Target, a bacterial MmcQ/YjbR family DNA-binding protein: MNYDSLCKYLEAKPDSRRDMPFGADTLVFKVMGKIFALVAWQADPLTVNLKVDPVEALFLRKQYPAVMAGYHMNKKHWNTVTLDGSIPDAEIQRMIDDSYGLVVKGLSKAQQDRLRMMGWMDDEA

Starting binder, a 120-residue nanobody: EVQLVESGGGLVQPGGSLTLSCAASGSGVSIYMAAWYRQAPGKKRELVAEIGPDGSTNYMDSVKGRFTISRDNAKNSVYLQMNSLRAEDTAVYYCAALLESSSGDMTLHWGQGTLVTVSS

Co-folded model of the target and the binder:
Amino acid sequence: MNYDSLCKYLEAKPDSRRDMPFGADTLVFKVMGKIFALVAWQADPLTVNLKVDPVEALFLRKQYPAVMAGYHMNKKHWNTVTLDGSIPDAEIQRMIDDSYGLVVKGLSKAQQDRLRMMGWMDDEA
Amino acid sequence: EVQLVESGGGLVQPGGSLTLSCAASGSGVSIYMAAWYRQAPGKKRELVAEIGPDGSTNYMDSVKGRFTISRDNAKNSVYLQMNSLRAEDTAVYYCAALLESSSGDMTLHWGQGTLVTVSS
């Protein structure tokens, strides 16, 4: 997954808002003011930070060398994913979907209802 | 509930020094990354310095070697040490930070600003 395809996928999430609040190094994607992805777009290879269930985070870090803990307090809730080709695109897309879904589930009921009207589909078993 | 609070602004003579502080308030929050911006009257807001989650730093060219951004994660604070101040550094300085909560939420916050005046 390259920069263009990554950004296209992130922008396609319902009500996704792209921002670059700090210099030229970090691109953020938000839903209702909360970040669901951070892209180090000048990194080679690219990295993306994604929110993740704490148990799933540990499994992904074991399964993929390109997946590491996020920094500081967010080691529990965030993974850093290096887009070096070792992880299939479909798996990266699933991690993005999961991050978006986790963020949305932390929003108010009214915000979630608004996102459902914009095409967000609730996470299912 | 979650706020960024700047302090340390004031009047200083050319060649002087100031330390700006930015503290994140709120239970269970921490600074993921942060930056200092400034805005002089009639000018656009410009990025002065930034510090990443790994401690990496970047500076605008005109402040390199004079300003140092640093962070203290235990105090949930970011600092801007400003040395060899010039009249052109006169501006309102704003702290901006991505704050992370204990539940893993990450949001962008801006402080209210602190005035730095460099004048003889």
């Amino acid at each position: 997954m390259n920069y263009d395809s990554l950004c296209k996928y992130l922008e396609a999430k319902p009500d996704s808002r792209r921002d670059m609040p700090f210099g030229a190094d970090t691109l953020v994607f938000k839903v209702m003011g909360k970040i669901f992805a951070l892209v180090a777009w000048q990194a080679d290879p690219l990295t993306v930070n994604l929110k993740v269930d704490p148990v799933e985070a540990l499994f992904l870090r074991k399964q993929y060398p390109a997946v590491m803990a996020g920094y500081h307090m967010n080691k529990k809730h965030w993974n850093t994913v290096t887009l070096d080709g070792s992880i299939p695109d479909a798996e990266i897309q699933r991690m993005i979907d999961d991050s978006y879904g986790l963020v949305v589930k932390g929003l108010s009921k009214a915000q979630q209802d608004r996102l459902r009207m914009m095409g967000w589909m609730d996470d299912e078993a | 509930e979650v706020q960024l609070v700047e302090s340390g602004g004031g009047l200083v003579q050319p060649g002087g020094s100031l330390t700006l502080s930015c503290a994140a308030s709120g239970s269970g929050v921490s600074i993921y990354m942060a930056a200092w911006y400034r805005q002089a009257p009639g000018k656009k807001r410009e990025l002065v310095a930034e510090i990443g989650p790994d401690g990496s730093t970047n500076y605008m060219d005109s402040v390199k070697g004079r300003f140092t951004i640093s962070r203290d994660n235990a105090k949930n604070s970011v600092y801007l040490q400003m040395n060899s101040l010039r009249a052109e550094d006169t501006a309102v300085y704003y702290c901006a930070a991505l704050l992370e909560s204990s539940s893993g939420d990450m949001t962008l916050h801006w402080g209210q600003g602190t005035l730095v005046t460099v004048s003889s």

The site spans target strands and loops. The target loop carrying Pro21, Phe22 and Asp25 meets the binder's Met33, Ala35, Tyr37, Glu50, Leu98 and Leu108. Another, from Tyr71 to His77, is reached by all three CDRs. In CDR3, binder Asp105 forms salt bridges with target Lys34 and Lys51, while binder Met106 pairs its backbone with target Ile35 and rests against Ile35, Leu38 and Trp78. Numbering is sequential along each chain and follows no antibody scheme. All structures and binding effects here are computed, not measured.

The first step is S102Q in CDR3. Once it is made, the predicted interaction with the target is preserved as in the starting design, which remains the running best. Gln102 keeps the backbone hydrogen bond to target His77 and adds one to Asn74. Both use the binder's main chain, so the side chain may matter little.

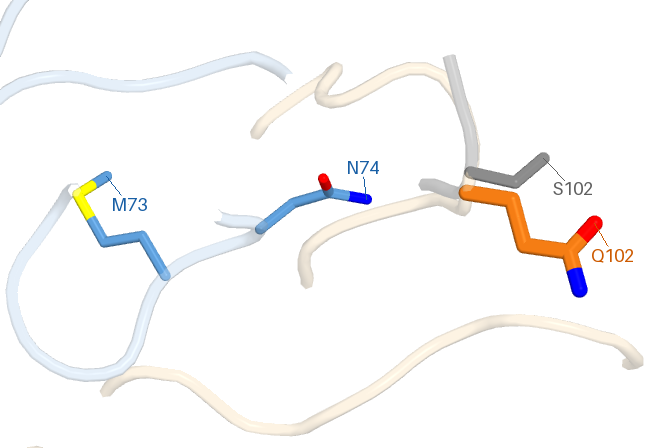
S102Q near target Met73 and Asn74, with the old side chain gray, the new one orange and target residues blue. Each close-up shows one of several predicted models, with close polar atoms joined by dashes; only those that persist from model to model count as bonds in the text.

With E50W in CDR2, the binder's predicted hold on the target tightens, and the replacement is carried forward. Glu50 touches target Phe22 and hydrogen-bonds to the Gly23 backbone, but puts a negative charge near Asp25. Trp50 bonds to the target's Phe22 backbone and lies against Phe22 and Asp25, and binder Leu47 also reaches Phe22. Both the relief of charge repulsion and the broad aromatic surface plausibly help.

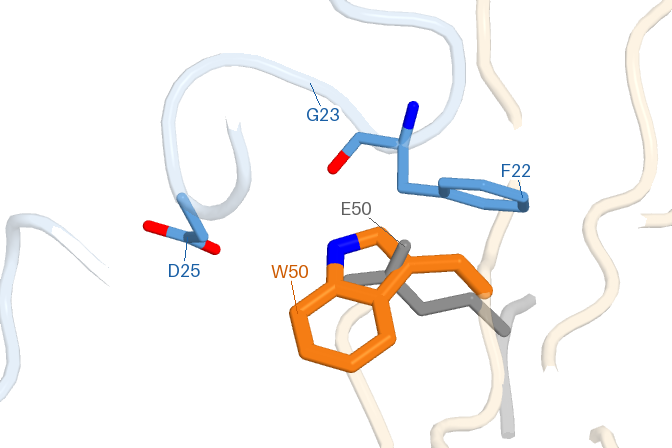
E50W beside target Phe22, Gly23 and Asp25.

The affinity of the variant with D54M in CDR2 and G104M in CDR3 is estimated to be lower than that of the running best. Position 54 moves from target Tyr71 to His72. Met104 trades a backbone hydrogen bond to target Trp78 for one to Lys51 and leans on His77, which loses its bond to binder Ser102. A side chain in place of glycine may disturb CDR3, though neither replacement is isolated.

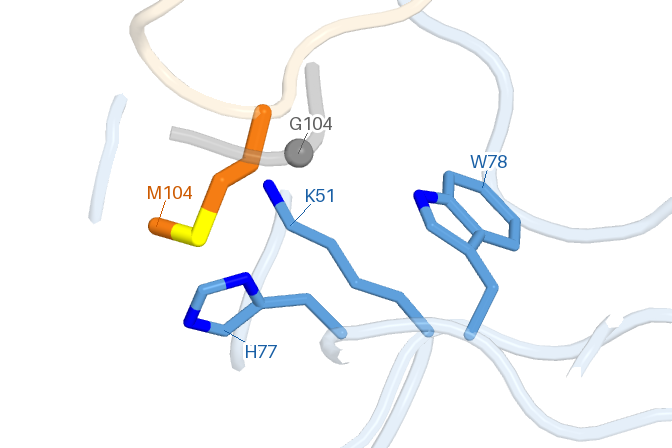
G104M among target Lys51, His77 and Trp78.

Once D54E is made, the modelled interaction stays about level, and the running best is kept. The longer acid touches target His72 instead of Tyr71, and His72 gains contact with binder Tyr32 while losing its hydrogen bond to binder Pro53. These shifts appear to balance.

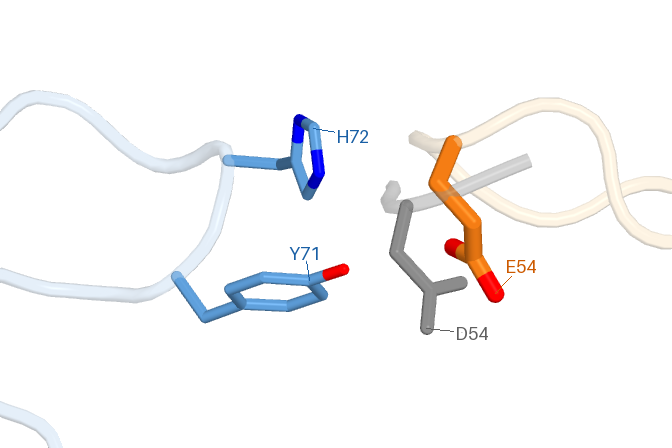
D54E with target Tyr71 and His72.

With S30L in CDR1 and E100L in CDR3, the computed hold tightens, and both join the running best. Leu30, like the serine, only grazes target Met73. Leu100 gives up the glutamate's hydrogen bonds to target Asn74 and settles against both Met73 and Asn74. Nonpolar contact with the methionine is a plausible benefit, but the step cannot divide the credit.

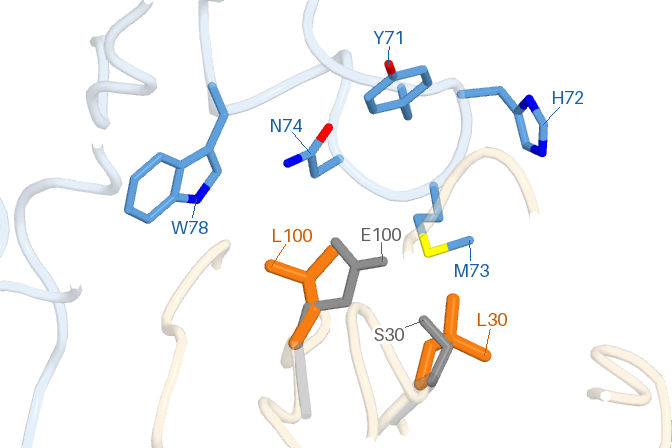
E100L and S30L near target Tyr71, His72, Met73, Asn74 and Trp78.

For W50E together with S103D in CDR3, affinity is estimated to be far lower than that of the running best. The tryptophan ring is gone, and binder Leu47 leaves target Phe22. Asp103 makes a backbone hydrogen bond to target Lys51, which the serine only brushes, but no salt bridge. The binder thus takes on negative charges that seem poorly compensated.

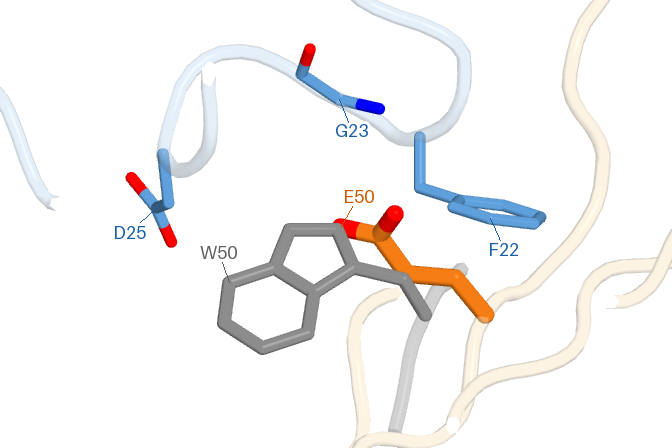
W50E beside target Phe22, Gly23 and Asp25.

Once P53A and D54E are made in CDR2, the predicted interaction is preserved, and neither is adopted. Both positions touch target Tyr71 before and after, which suggests that this contact needs neither the proline ring nor a particular length of acid.

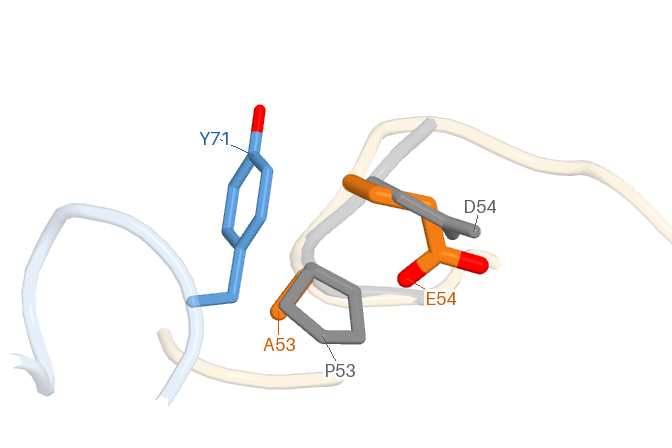
P53A and D54E next to target Tyr71.

With I31W in CDR1, the hold is predicted to loosen sharply. Ile31 has only a glancing contact with target Met73, and Trp31 finds no stable partner. Binder Tyr32 loses target Asn74, while binder Leu100 gains target Trp78. These contacts do not explain so large a drop; the bulky ring may upset the shape of CDR1.

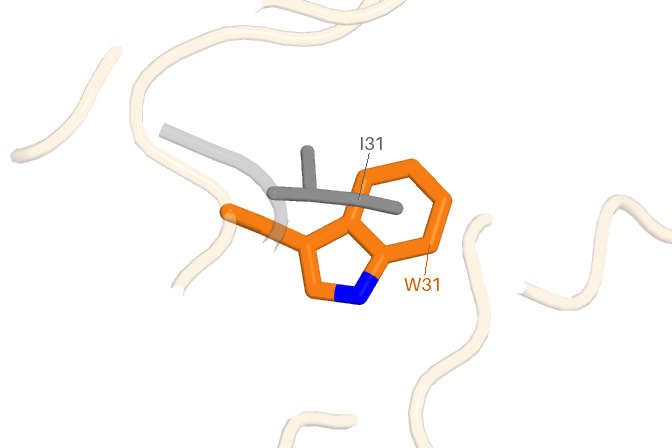
I31W, with no target residue near enough to be drawn.

The D54L and G104Q variant's affinity is estimated to fall below that of the running best. Leu54 loses the aspartate's contact with target Tyr71. Gln104 keeps the backbone bond to target Trp78, adds hydrogen bonds to Lys51 and Asn74, and touches His77. Extra contacts do not guarantee a gain: the lost Tyr71 contact or the loss of glycine's flexibility may outweigh them.

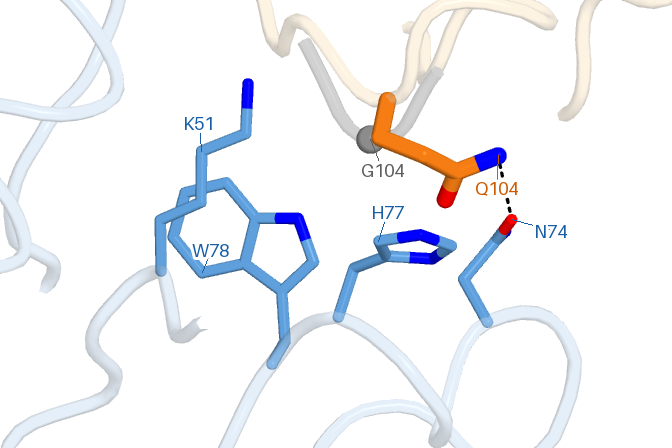
G104Q among target Lys51, Asn74, His77 and Trp78.

Once P53A and the CDR3 replacement A96F are made, the computed interaction is much as in the running best, which stands. Phe96 reaches target Pro21 and Phe22, where alanine scarcely makes contact. However, Ala53 draws back from target Tyr71, binder Tyr32 loses target Leu38 and Met73, and binder Leu47 loses Phe22. Gains and losses may cancel.

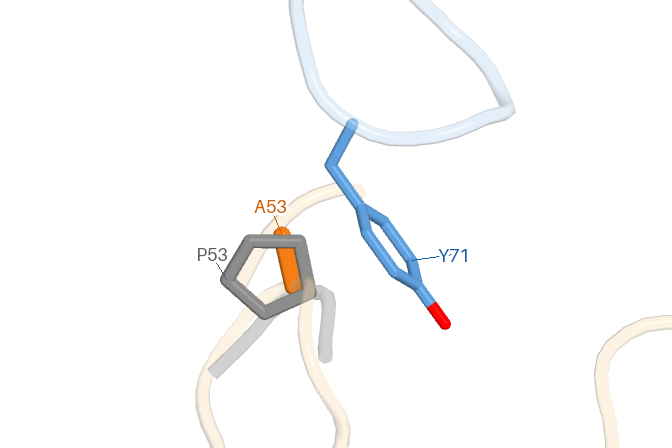
P53A next to target Tyr71.

With W50E and M106L, the modelled hold loosens greatly. Glu50 again sits near the like charge of target Asp25. Leu106 retains the methionine's backbone pairing with target Ile35 and its contacts with Ile35, Leu38 and Trp78. The visible penalty is at position 50, although the branched leucine could also fit less well.

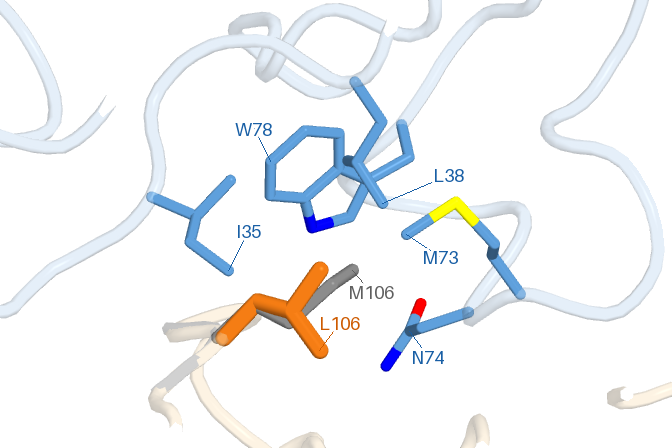
M106L among target Ile35, Leu38, Met73, Asn74 and Trp78.

The next step repeats D54E alone, now with Leu30 and Leu100 in the binder. Its affinity is estimated to be close to that of the running best, so Asp54 stays. Either acid rests on target Tyr71, and the two seem interchangeable.

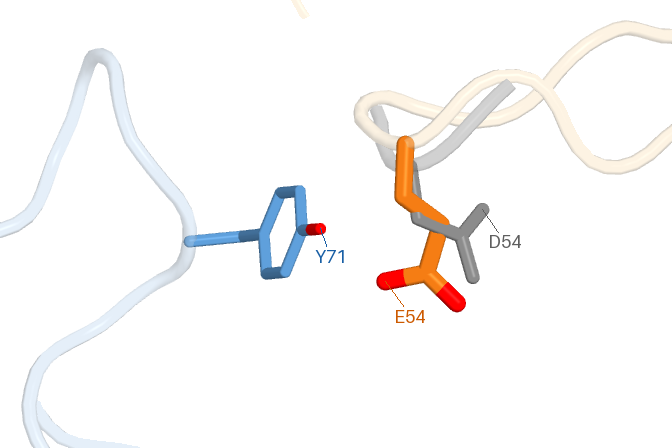
D54E next to target Tyr71.

Once W50E is made on its own, the predicted interaction is undermined. Glu50 still touches target Phe22, but loses the hydrogen bond to its backbone and brings charge back beside Asp25. Binder Leu47 again parts from Phe22. The drop is smaller than when S103D or M106L accompanies W50E, hinting that each of those has a cost of its own.

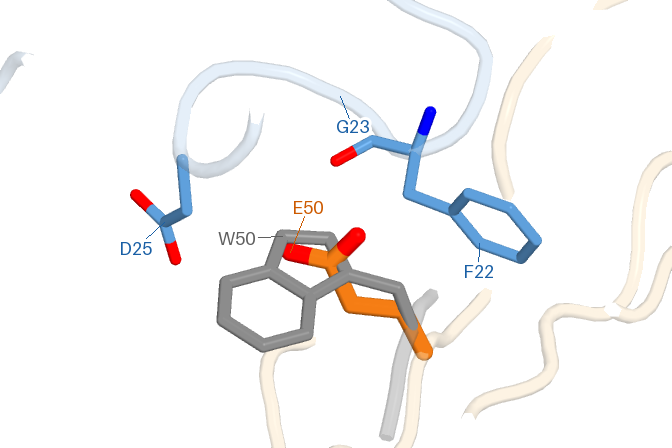
W50E with target Phe22, Gly23 and Asp25.

With M33I in CDR1, the hold is expected to loosen. Both side chains touch target Phe22, and binder Tyr32 loses target Leu38, a contact also lost without harm in another step. The contacts say little, but a beta-branched residue may suit this space less well than flexible methionine.

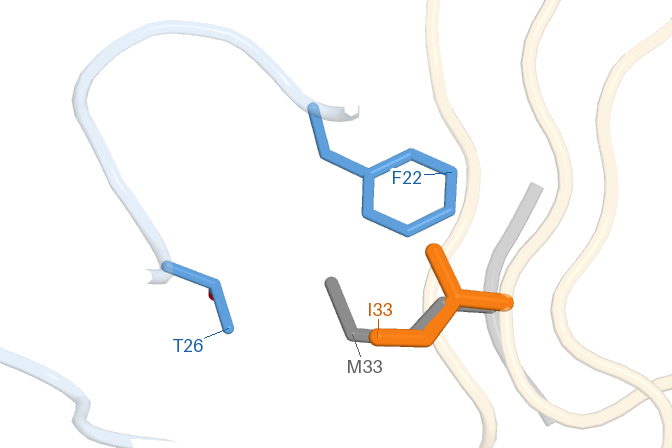
M33I beside target Phe22 and Thr26.

The P53A variant's estimated affinity is close to that of the running best, and Pro53 is retained. Alanine maintains the contact with target Tyr71. A new hydrogen bond from binder Asn58 to target Asp25 brings no evident benefit.

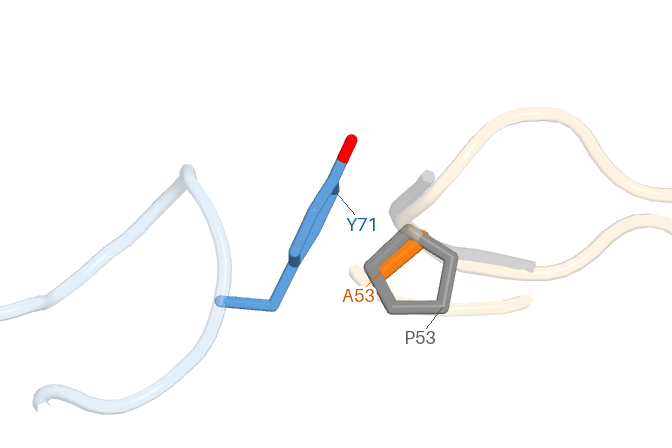
P53A with target Tyr71.

Once A96F and L98A are made in CDR3, the predicted interaction is strengthened, and the pair enters the running best. Phe96 lies against target Pro21 and Phe22, while Ala98 keeps the leucine's contact with Phe22 but gives up Ile35. Binder Leu108 gains target Phe22 and Lys30. Since A96F gives no net gain alongside P53A, shrinking position 98 may make room for the ring, though neither replacement is tested alone.

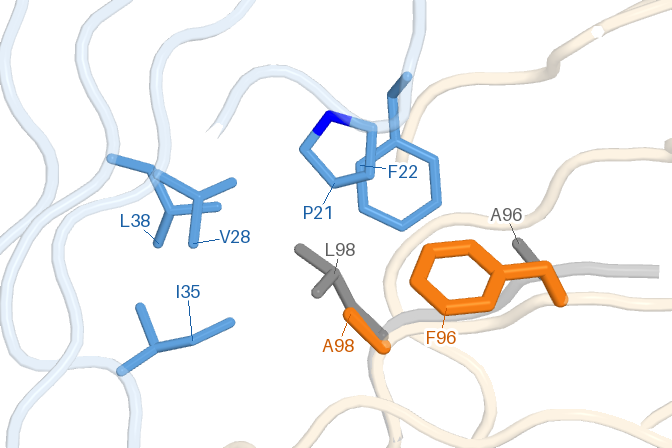
L98A and A96F near target Pro21, Phe22, Val28, Ile35 and Leu38.

With M33L and A34Y in CDR1, the computed hold loosens severely. Beforehand, Met33 rests on target Phe22 and Thr26, and Ala34 hardly reaches Phe22. The variant cannot be placed reliably on the target, so its contacts are unknown. A large tyrosine may disrupt the nanobody's own packing, and losing the methionine may add to the cost.

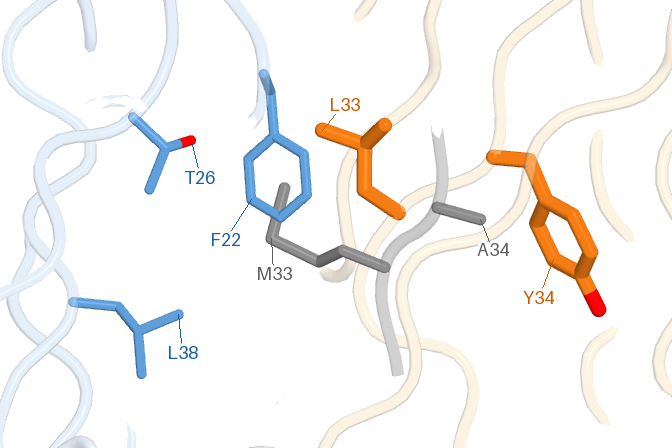
M33L and A34Y with target Phe22, Thr26 and Leu38.

The P53N and L108I variant's affinity is estimated to be far below that of the running best. Asn53 only skims target Tyr71 and His72, whereas proline sits on Tyr71. In CDR3, Leu108 spans target Phe22, Lys30 and Ile35, but Ile108 retains just Ile35. Packing thins at both positions, and either could be responsible.

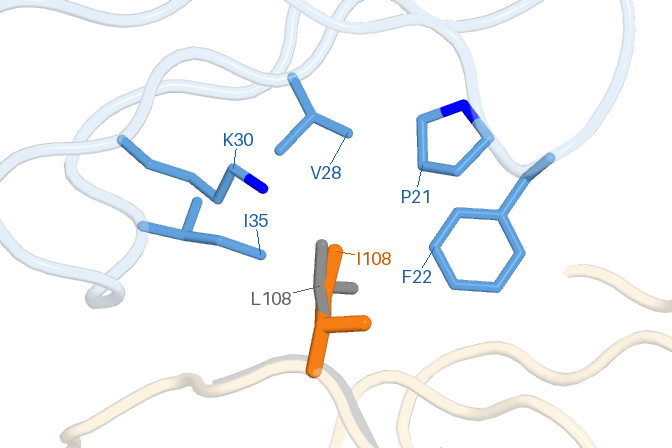
L108I near target Pro21, Phe22, Val28, Lys30 and Ile35.

The best design overall carries S30L, E50W, A96F, L98A and E100L. It is predicted to bind far better than the starting nanobody, with a confidently modelled interface.

Final sequence: EVQLVESGGGLVQPGGSLTLSCAASGSGVLIYMAAWYRQAPGKKRELVAWIGPDGSTNYMDSVKGRFTISRDNAKNSVYLQMNSLRAEDTAVYYCFAALLSSSGDMTLHWGQGTLVTVSS

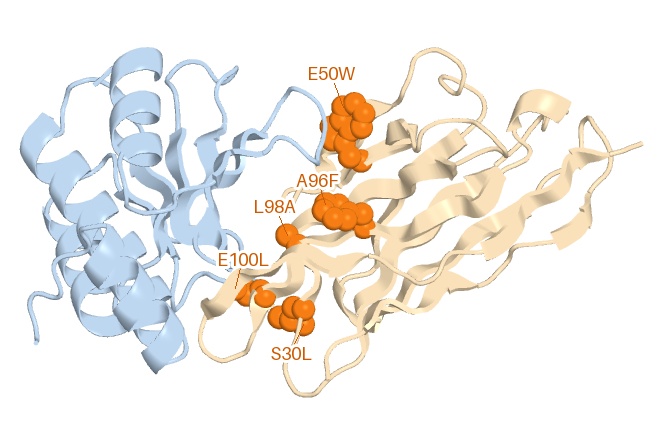
The final complex, with the target pale blue, the binder pale orange and side chains that differ from the start as orange spheres.

The predictions favor a binder that surrounds target Phe22 with well-fitted nonpolar side chains. The clearest preference is for tryptophan over glutamate at binder position 50, next to target Asp25. Around it they favor flexible Met33, aromatic Phe96 paired with small Ala98, and probably Leu108. Toward target Met73 and Asn74, they favor binder Leu100, tested only together with Leu30. The favored design also keeps the Asp105 salt bridges to target Lys34 and Lys51, the backbone pairing and packing of Met106, and the hydrogen bond from Tyr37 to the target's Pro21 backbone.

Some binder positions allow variation without predicted gain: alanine at 53, glutamate at 54 and glutamine at 102. The replacements to avoid are glutamate at 50, tryptophan at 31 and isoleucine at 33. On the evidence of pairs only, the predictions also disfavor a nonpolar residue at 54 with a long side chain at 104, M33L with A34Y, and P53N with L108I.